# Designing a minibinder against OsmC

A phenylalanine on a loop near the target's C-terminus offered a binder an aromatic ring to pack against, beside a stretch of strands bearing both hydrophobic and charged side chains. The target was osmotically inducible protein OsmC from Flavobacterium, possibly a single domain of it, and the binder was a helical miniprotein of 78 residues. All structures and outcomes here were computed, and none was confirmed by experiment.

Target sequence: MKTSQEYQVDLECQLNGTAKVSAVIFNNDIEVSSYSCLKNLDENAWSAEHLFLAAVESSYMTAFFNTAKHKGIKFKKFKSSARAAILLSDEFSEITDIVLRPMAVIEESKMINKTLKIFSICKEHCLVLKALNVRLHIFPSVSLE

Starting binder: GDSLDDFELDALVYDVDPDDFADIQRRQKRLFAEVDRRYDELQATGDPKDLEKLRSVIDRLEELEVRLNVLQIKRQAQ

Folding the sequences together gives this model.
Amino acid sequence: MKTSQEYQVDLECQLNGTAKVSAVIFNNDIEVSSYSCLKNLDENAWSAEHLFLAAVESSYMTAFFNTAKHKGIKFKKFKSSARAAILLSDEFSEITDIVLRPMAVIEESKMINKTLKIFSICKEHCLVLKALNVRLHIFPSVSLE
Amino acid sequence: GDSLDDFELDALVYDVDPDDFADIQRRQKRLFAEVDRRYDELQATGDPKDLEKLRSVIDRLEELEVRLNVLQIKRQAQ
């Protein structure tokens, strides 16, 4: 059975304030940095590039959680880092490469190889990333704590 | 400063002992440090030649993982 699902986010930026991204169904806003907003008073605001990397991180994590649940693998923690290569020109900037380093902390050493196999599957299940012209390099690891 | 040349990068990938797990982790740490260094260089310059240098180290990291998988399979088969 297939269903459709729609997503909506909104952005508002005031010239004398910060930019915020919101959605009706969430109570939380994301404060975003905008070079074009003429004002940046908060060093903690997210750039568009950081938001893109956060989407990559959360999409991969979600694929891992869903696959691990389906395969019956339990884990204590999931951690990940991502770094992007950006080419800059006078006309545009381009994200070309992302190095993603996800890590799962598991309880049993006998599950290490199965967990690594799950990581290899997750790249193909991150459909949001397949539409992008970006080279994604994934280096997963598993630890026991 | 402490960048790795192509000879040093190849040594980290091809002279690996698959039974020396501490050395493998040390090699991977050095390769990731070089990736970070070349990311910083690319970000500072924006030069496509620096992107090629970054991808070169990334490719070696991927090659090391392939080699380790092959070597571990051969060890288990013996």
């Amino acid at each position: 059975m297939k269903t459709s699902q729609e997503y909506q986010v909104d952005l508002e930026c005031q010239l004398n304030g910060t930019a915020k991204v919101s959605a009706v169904i969430f109570n939380n806003d994301i404060e975003v940095s905008s070079y074009s907003c003429l004002k940046n008073l908060d060093e903690n605001a997210w750039s568009a590039e950081h938001l893109f990397l956060a989407a990559v991180e959360s999409s991969y994590m979600t694929a891992f959680f869903n696959t691990a649940k389906h395969k019956g693998i339990k884990f204590k923690k999931f951690k990940s880092s991502a770094r992007a290569a950006i080419l800059l020109s006078d006309e545009f900037s381009e994200i070309t490469d992302i190095v993603l380093r996800p890590m799962a902390v598991i309880e049993e050493s006998k599950m290490i190889n199965k967990t690594l196999k799950i990581f290899s599957i997750c790249k193909e299940h991150c459909l949001v990333l397949k539409a992008l012209n970006v080279r994604l390099h994934i280096f997963p690891s598993v630890s026991l704590e | 400063g402490d960048s790795l040349d192509d000879f040093e990068l190849d040594a980290l990938v091809y002279d690996v002992d698959p039974d020396d797990f501490a050395d493998i982790q040390r090699r991977q740490k050095r390769l990731f440090a070089e990736v970070d260094r070349r990311y910083d260089e690319l970000q500072a310059t924006g030069d496509p030649k620096d992107l090629e240098k970054l991808r070169s180290v990334i490719d070696r990291l991927e090659e090391l993982e392939v080699r380790l998988n092959v070597l571990q399979i051969k060890r288990q088969a013996q």

That phenylalanine was the target's F139. Each mutant was built on the current lead, initially the starting binder, and compared with it. Every change was made in the binder.

## The strands around R83 and D97

The first mutant was Y39A/L51H/E62F. In the binder's helix 2, Y39 had packed on the target's R83, A84, A85 and V99 and hydrogen-bonded to the backbone of R83 and V99. In helix 3, L51 had rested on the target's T96, while E62 had hydrogen-bonded to H137 and touched F139. Predicted binding was reduced. No reliable pose emerged, perhaps because alanine left the space over the strands empty, though any of the changes could have contributed.

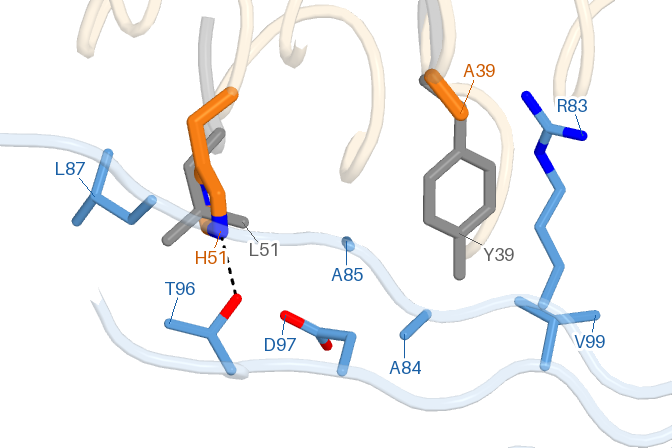
Y39A and L51H near the target's R83, A85, T96 and V99, with old side chains in gray, new ones in orange and target residues in blue. Here and below, any dashes link polar atoms that lie close in one sampled model; the text follows the consensus of the predictions, so the two can differ.

F32T/Y39N/R55Y again replaced the tyrosine. The binder's F32 had lain against the target's R101 and F139, and R55 had formed a salt bridge with D97, close to the like-charged R135. The modelled interface deteriorated sharply. The binder could not be placed with confidence, plausibly because it had given up both aromatic packing and a charge pair.

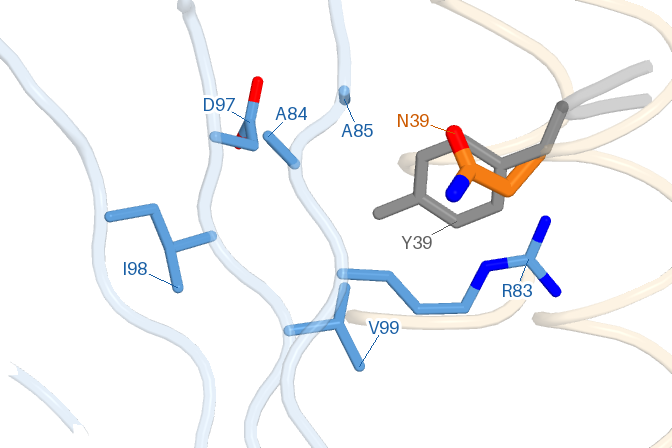
Y39N beside the target's R83, A84, A85 and V99.

D40A/R55Y changed the binder's side of the salt bridges to the target's R83 and D97, respectively. By the model, this mutant was far less likely to bind. Its pose was uncertain, but neither replacement carried a charge, which suggested that charge pairing helped position the helices.

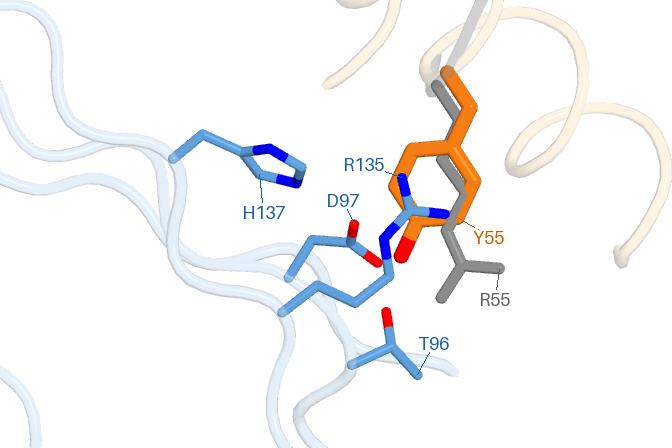
R55Y near the target's D97 and R135, with the mutant laid onto the earlier design's pose.

F32V/L42V/G46Y altered the binder's contacts with R101 and F139 (from F32) and A85 (from L42), along with a loop glycine that grazed the target's L87 and L88. Predicted binding fell, and no dependable pose was found. Valine has less reach than either residue it replaced and suits helices poorly, while tyrosine may have crowded the loop.

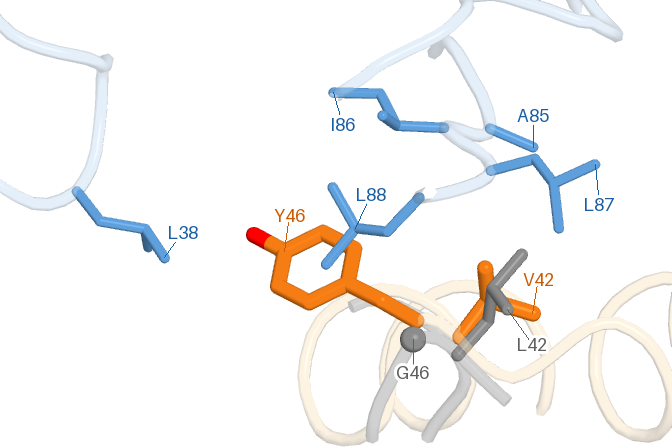
G46Y and L42V near the target's A85, I86, L87 and L88.

## The surface around H137 and F139

G46I/L61I/E62T changed the same glycine, together with L61 and E62, which had both packed on the target's F139. E62 had also bonded to H137. A large deterioration of the modelled interface followed, with no trustworthy placement. Isoleucine and threonine branch close to the backbone, so they may have strained helix 3 or the loop before it.

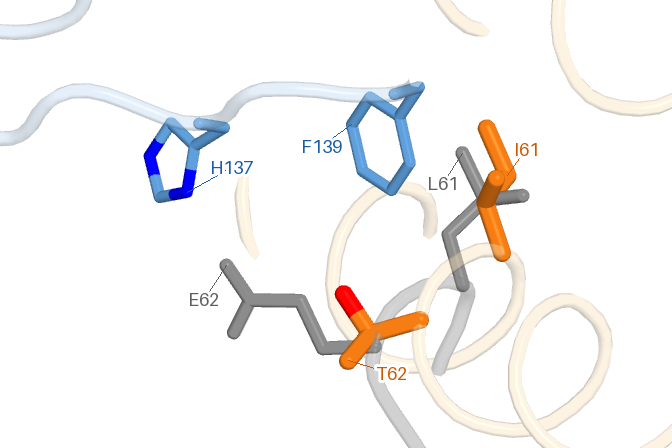
E62T and L61I beside the target's H137 and F139.

D40E/E62L/E65Q involved the binder's D40, paired with the target's R83, and the glutamates that lay on F139. The model made this mutant less likely to bind. E40 only brushed R83, L62 kept the packing on F139 without the bond to H137, and Q65 skimmed F139 and P140. The binder's Y39 also lost its bond to the V99 backbone. Lost polar contacts probably mattered, and keeping the charge at position 40 had not preserved its salt bridge.

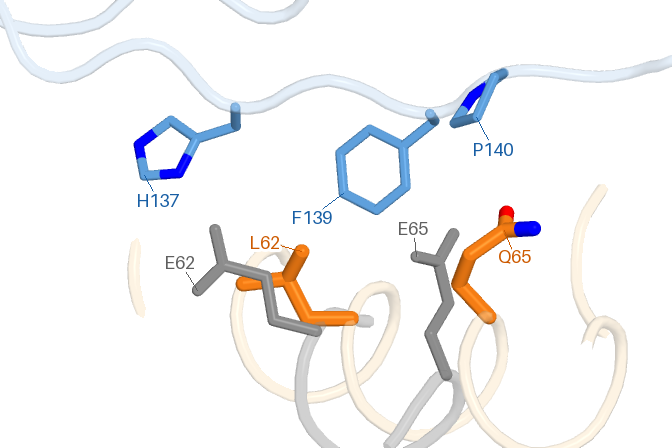
E62L and E65Q near the target's H137, F139 and P140.

In D40P/R55E/L61F, the old residues had paired with the target's R83, paired with D97 and packed on F139, respectively. Predicted binding was greatly reduced. The pose was unresolved, but proline tends to disrupt a helix, and a glutamate at 55 would be expected to repel D97.

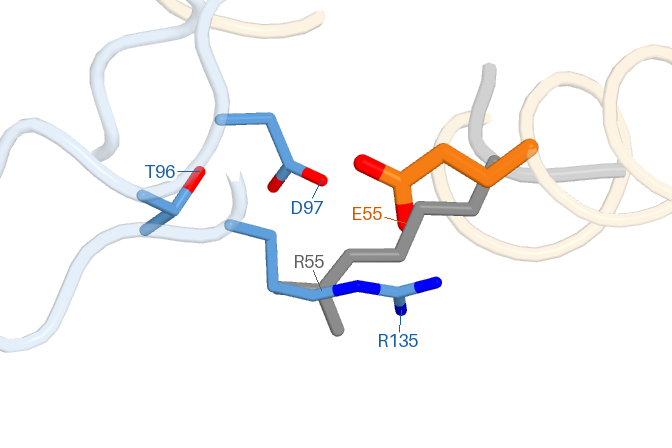
R55E near the target's T96, D97 and R135, with the mutant laid onto the earlier design's pose.

I58Q/D59E changed neighbours in helix 3. I58 had nestled among the target's V99, H137 and F139, and D59 had formed a salt bridge with R135. The modelled interface deteriorated badly, leaving no credible pose. A polar amide in a largely hydrophobic patch seemed the likelier cause, although the longer acid was not tested alone.

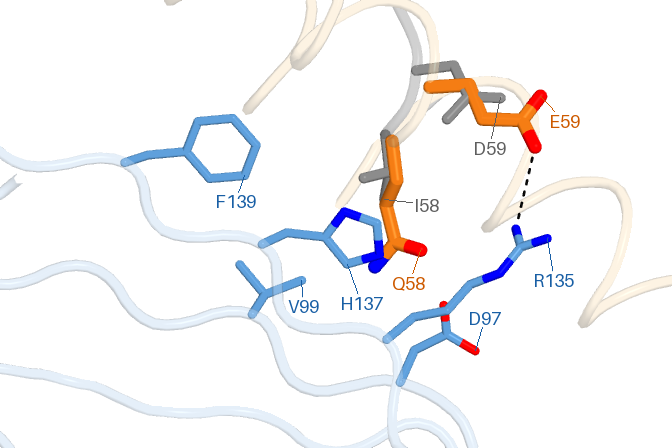
I58Q and D59E near the target's V99, R135, H137 and F139.

## Across the strands to the F139 loop

Y39F/E65H removed the hydroxyl from the binder's tyrosine, which had packed on the strands and bonded to their backbone, and replaced a glutamate lying on the target's F139. Predicted binding was greatly improved, and this mutant became the current lead. F39 kept the packing on R83, A84, A85 and V99, while H65 covered both F139 and P140. Elsewhere, the binder's G46 formed a backbone-to-backbone hydrogen bond with L88, I73 reached N113, and Q76 bonded to the backbone of S109. The binder appeared to have settled along a longer stretch of the target, though neither change could be credited alone.

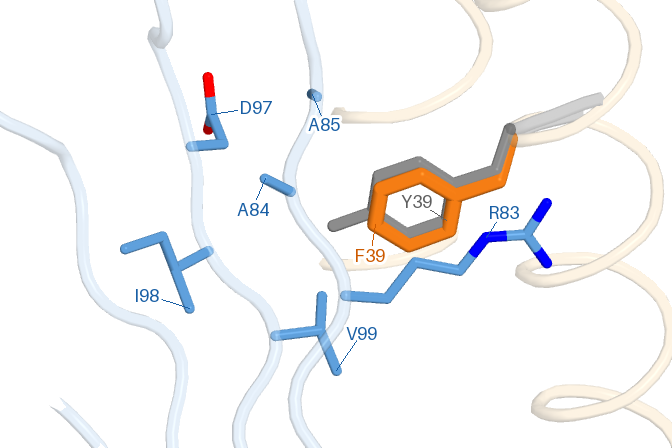
Y39F against the target's R83, A84, A85 and V99.

F32L/F39L put leucines in place of the rings that lay on the target's R101 and F139 and on the strands around A84. Predicted binding was essentially unchanged, and the current lead was kept. L32 held the same partners, and L39 lost only A84. The binder's V35 gained contact with V99 as I58 lost it. Hydrophobic bulk evidently could serve at these positions without an aromatic ring.

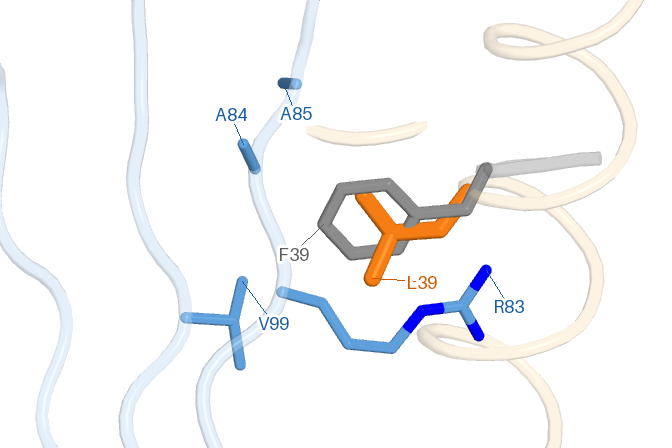
F39L beside the target's R83, A84, A85 and V99.

F32L/E62A/Q72S paired the same leucine with shorter side chains for E62, which had touched the target's F139, and Q72, which had packed on I112. This time the modelled interface deteriorated. A62 still touched F139, but L32 reached only R101, S72 found no stable partner, and the binder's I73 and Q76 lost their packing on N113 and bond to S109. Since leucine had been tolerated before, the shortened residues in helix 3 were the likelier cause.

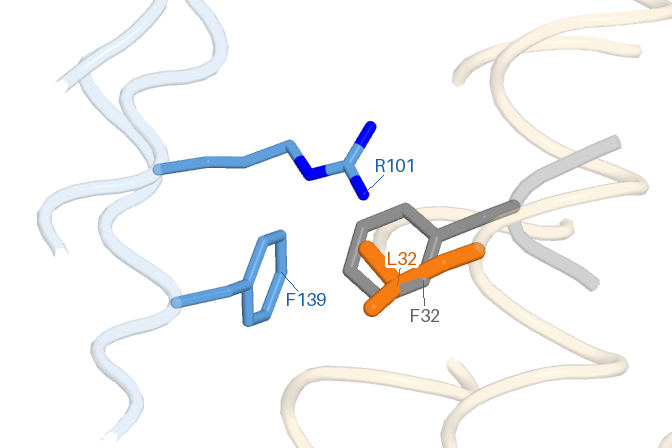
F32L near the target's R101 and F139.

F39Q/D40W/P48K replaced the ring on the strands, the acid paired with the target's R83, and a proline that packed on L87. The result was less likely to bind, by the model. Q39 traded its packing for a hydrogen bond to the A84 backbone, W40 had no lasting contact, and K48 only grazed L87. New contacts from helix 3 to the target's L116 and V142 apparently did not make up for the lost packing and salt bridge.

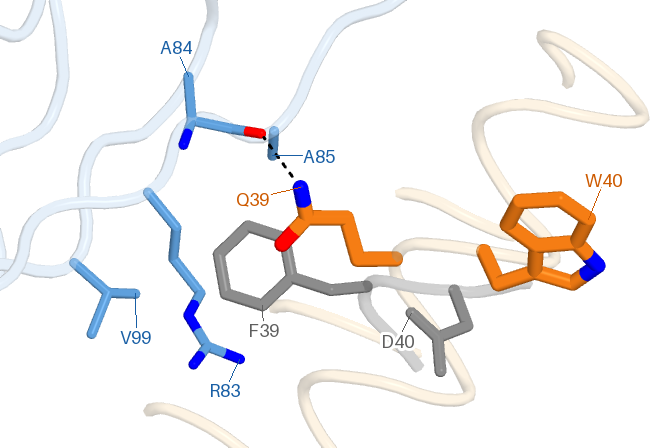
F39Q and D40W near the target's R83, A84, A85 and V99.

## Helix 3, from D97 to the target's helix

D40F/R55P/Q76R changed the binder's partners for R83 and D97, plus Q76, which had bonded to the target's S109 backbone and packed on N113. Predicted binding dropped steeply. Neither F40 nor P55 engaged the target steadily, and the bond between G46 and L88 disappeared. R76 did pack on S109, I112 and L144, so the lost salt bridges and a proline within helix 3 were the more plausible explanation.

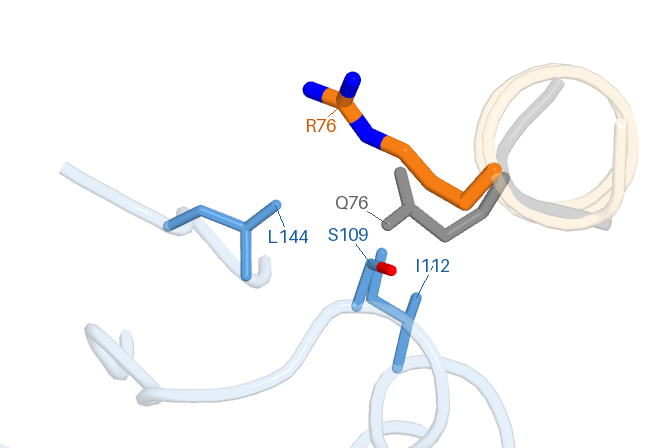
Q76R near the target's S109, I112 and L144, with the old binder laid onto the new pose.

D47S/R55K/H65I altered a loop residue that brushed the target's L87, the arginine paired with D97, and the histidine on F139 and P140. The modelled interface deteriorated. S47 made no steady contact, K55 touched D97 without a salt bridge, and I65 reached only F139. The binder's G46 again lost its bond to L88. Although D59 gained a salt bridge with R135, lysine seemed an incomplete substitute for arginine in this combination.

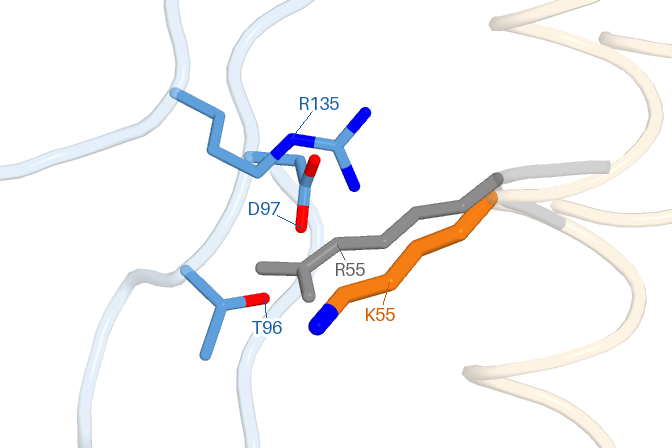
R55K near the target's T96, D97 and R135.

F32W/P48K/Q76N changed residues that had contacted the target's R101 and F139, L87, and S109 and N113, respectively. The mutant was more likely to bind, by the model, and became the current lead. W32 added V99 to its partners, K48 only skimmed L87, and N76 packed on S109 and I112. The binder's I58 also packed on F139, N69 reached L116, and Q72 bonded to the V142 backbone. The larger ring may have filled the hydrophobic patch better, but its effect was not isolated, and P48K had also appeared in a poorer mutant.

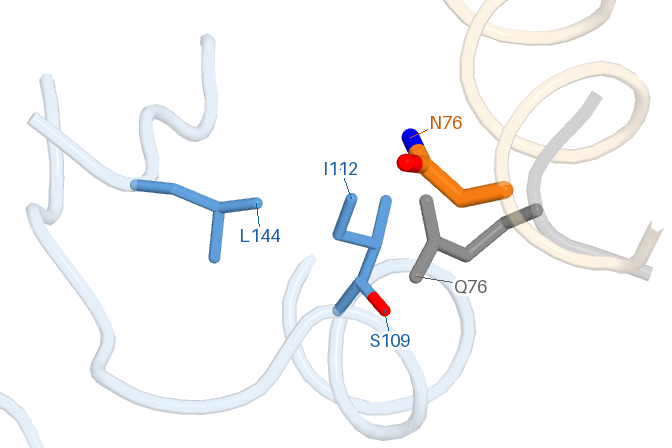
Q76N near the target's S109, I112 and L144, with the old binder laid onto the new pose.

D6E/Q43E/N76Y involved a helix 1 residue with no steady target contact, a helix 2 glutamine that grazed the target's R83, and the asparagine on S109 and I112. Predicted binding was improved, and these changes were kept. E6 still had no steady partner, E43 formed a salt bridge with R83, and Y76 packed on I112 and L144 while its backbone hydrogen-bonded to S109. The added charge pair and the broader packing could each have helped.

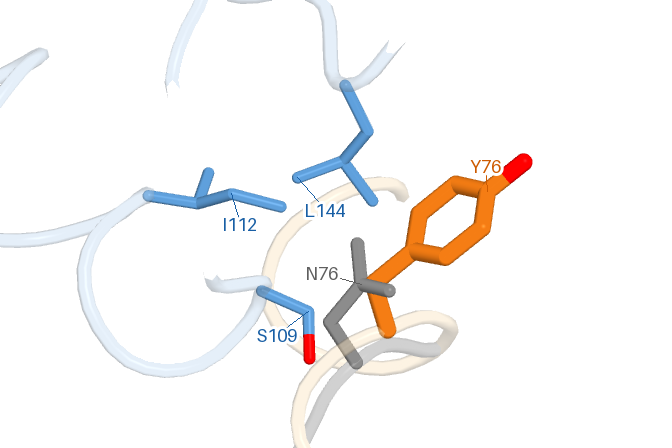
N76Y beside the target's S109, I112 and L144.

## The whole interface

That mutant was the best design overall, carrying D6E/F32W/Y39F/Q43E/P48K/E65H/Q76Y relative to the start. Its predicted binding was greatly improved over the starting binder's, and its interface was modelled with confidence.

Final binder: GDSLDEFELDALVYDVDPDDFADIQRRQKRLWAEVDRRFDELEATGDKKDLEKLRSVIDRLEELHVRLNVLQIKRYAQ

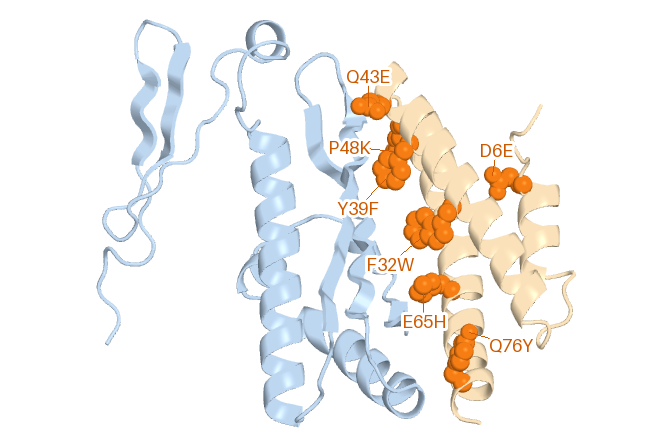
The final complex, with the target in pale blue, the binder in pale orange and side chains that differ from the start as orange spheres.

The predictions favored a hydrophobic centre over the target's A85, V99 and F139. On the binder, this meant phenylalanine or leucine at 39, a large nonpolar residue such as tryptophan at 32, and retention of L42, I58 and L61. Around that centre, they favored complementary charges: the binder's D36, D40 and E43 facing the target's R83, and R55 facing D97.

Farther along helix 3, the favored design used E62 to bond to the target's H137 and H65 to cover F139 and P140. Its N69, Q72, I73 and Y76 extended the interface to the target's helix and C-terminal residues. At the other end, glycine at 46 let the binder's loop bond to the backbone of L88.

Since changes always came in groups, the warnings were inferences. The predictions argued against small or polar residues at 39, a polar residue at 58, bulk at 46, proline within the contacting helices, and replacement of D40, R55 or E62, even where the charge was conserved at 40 or 55.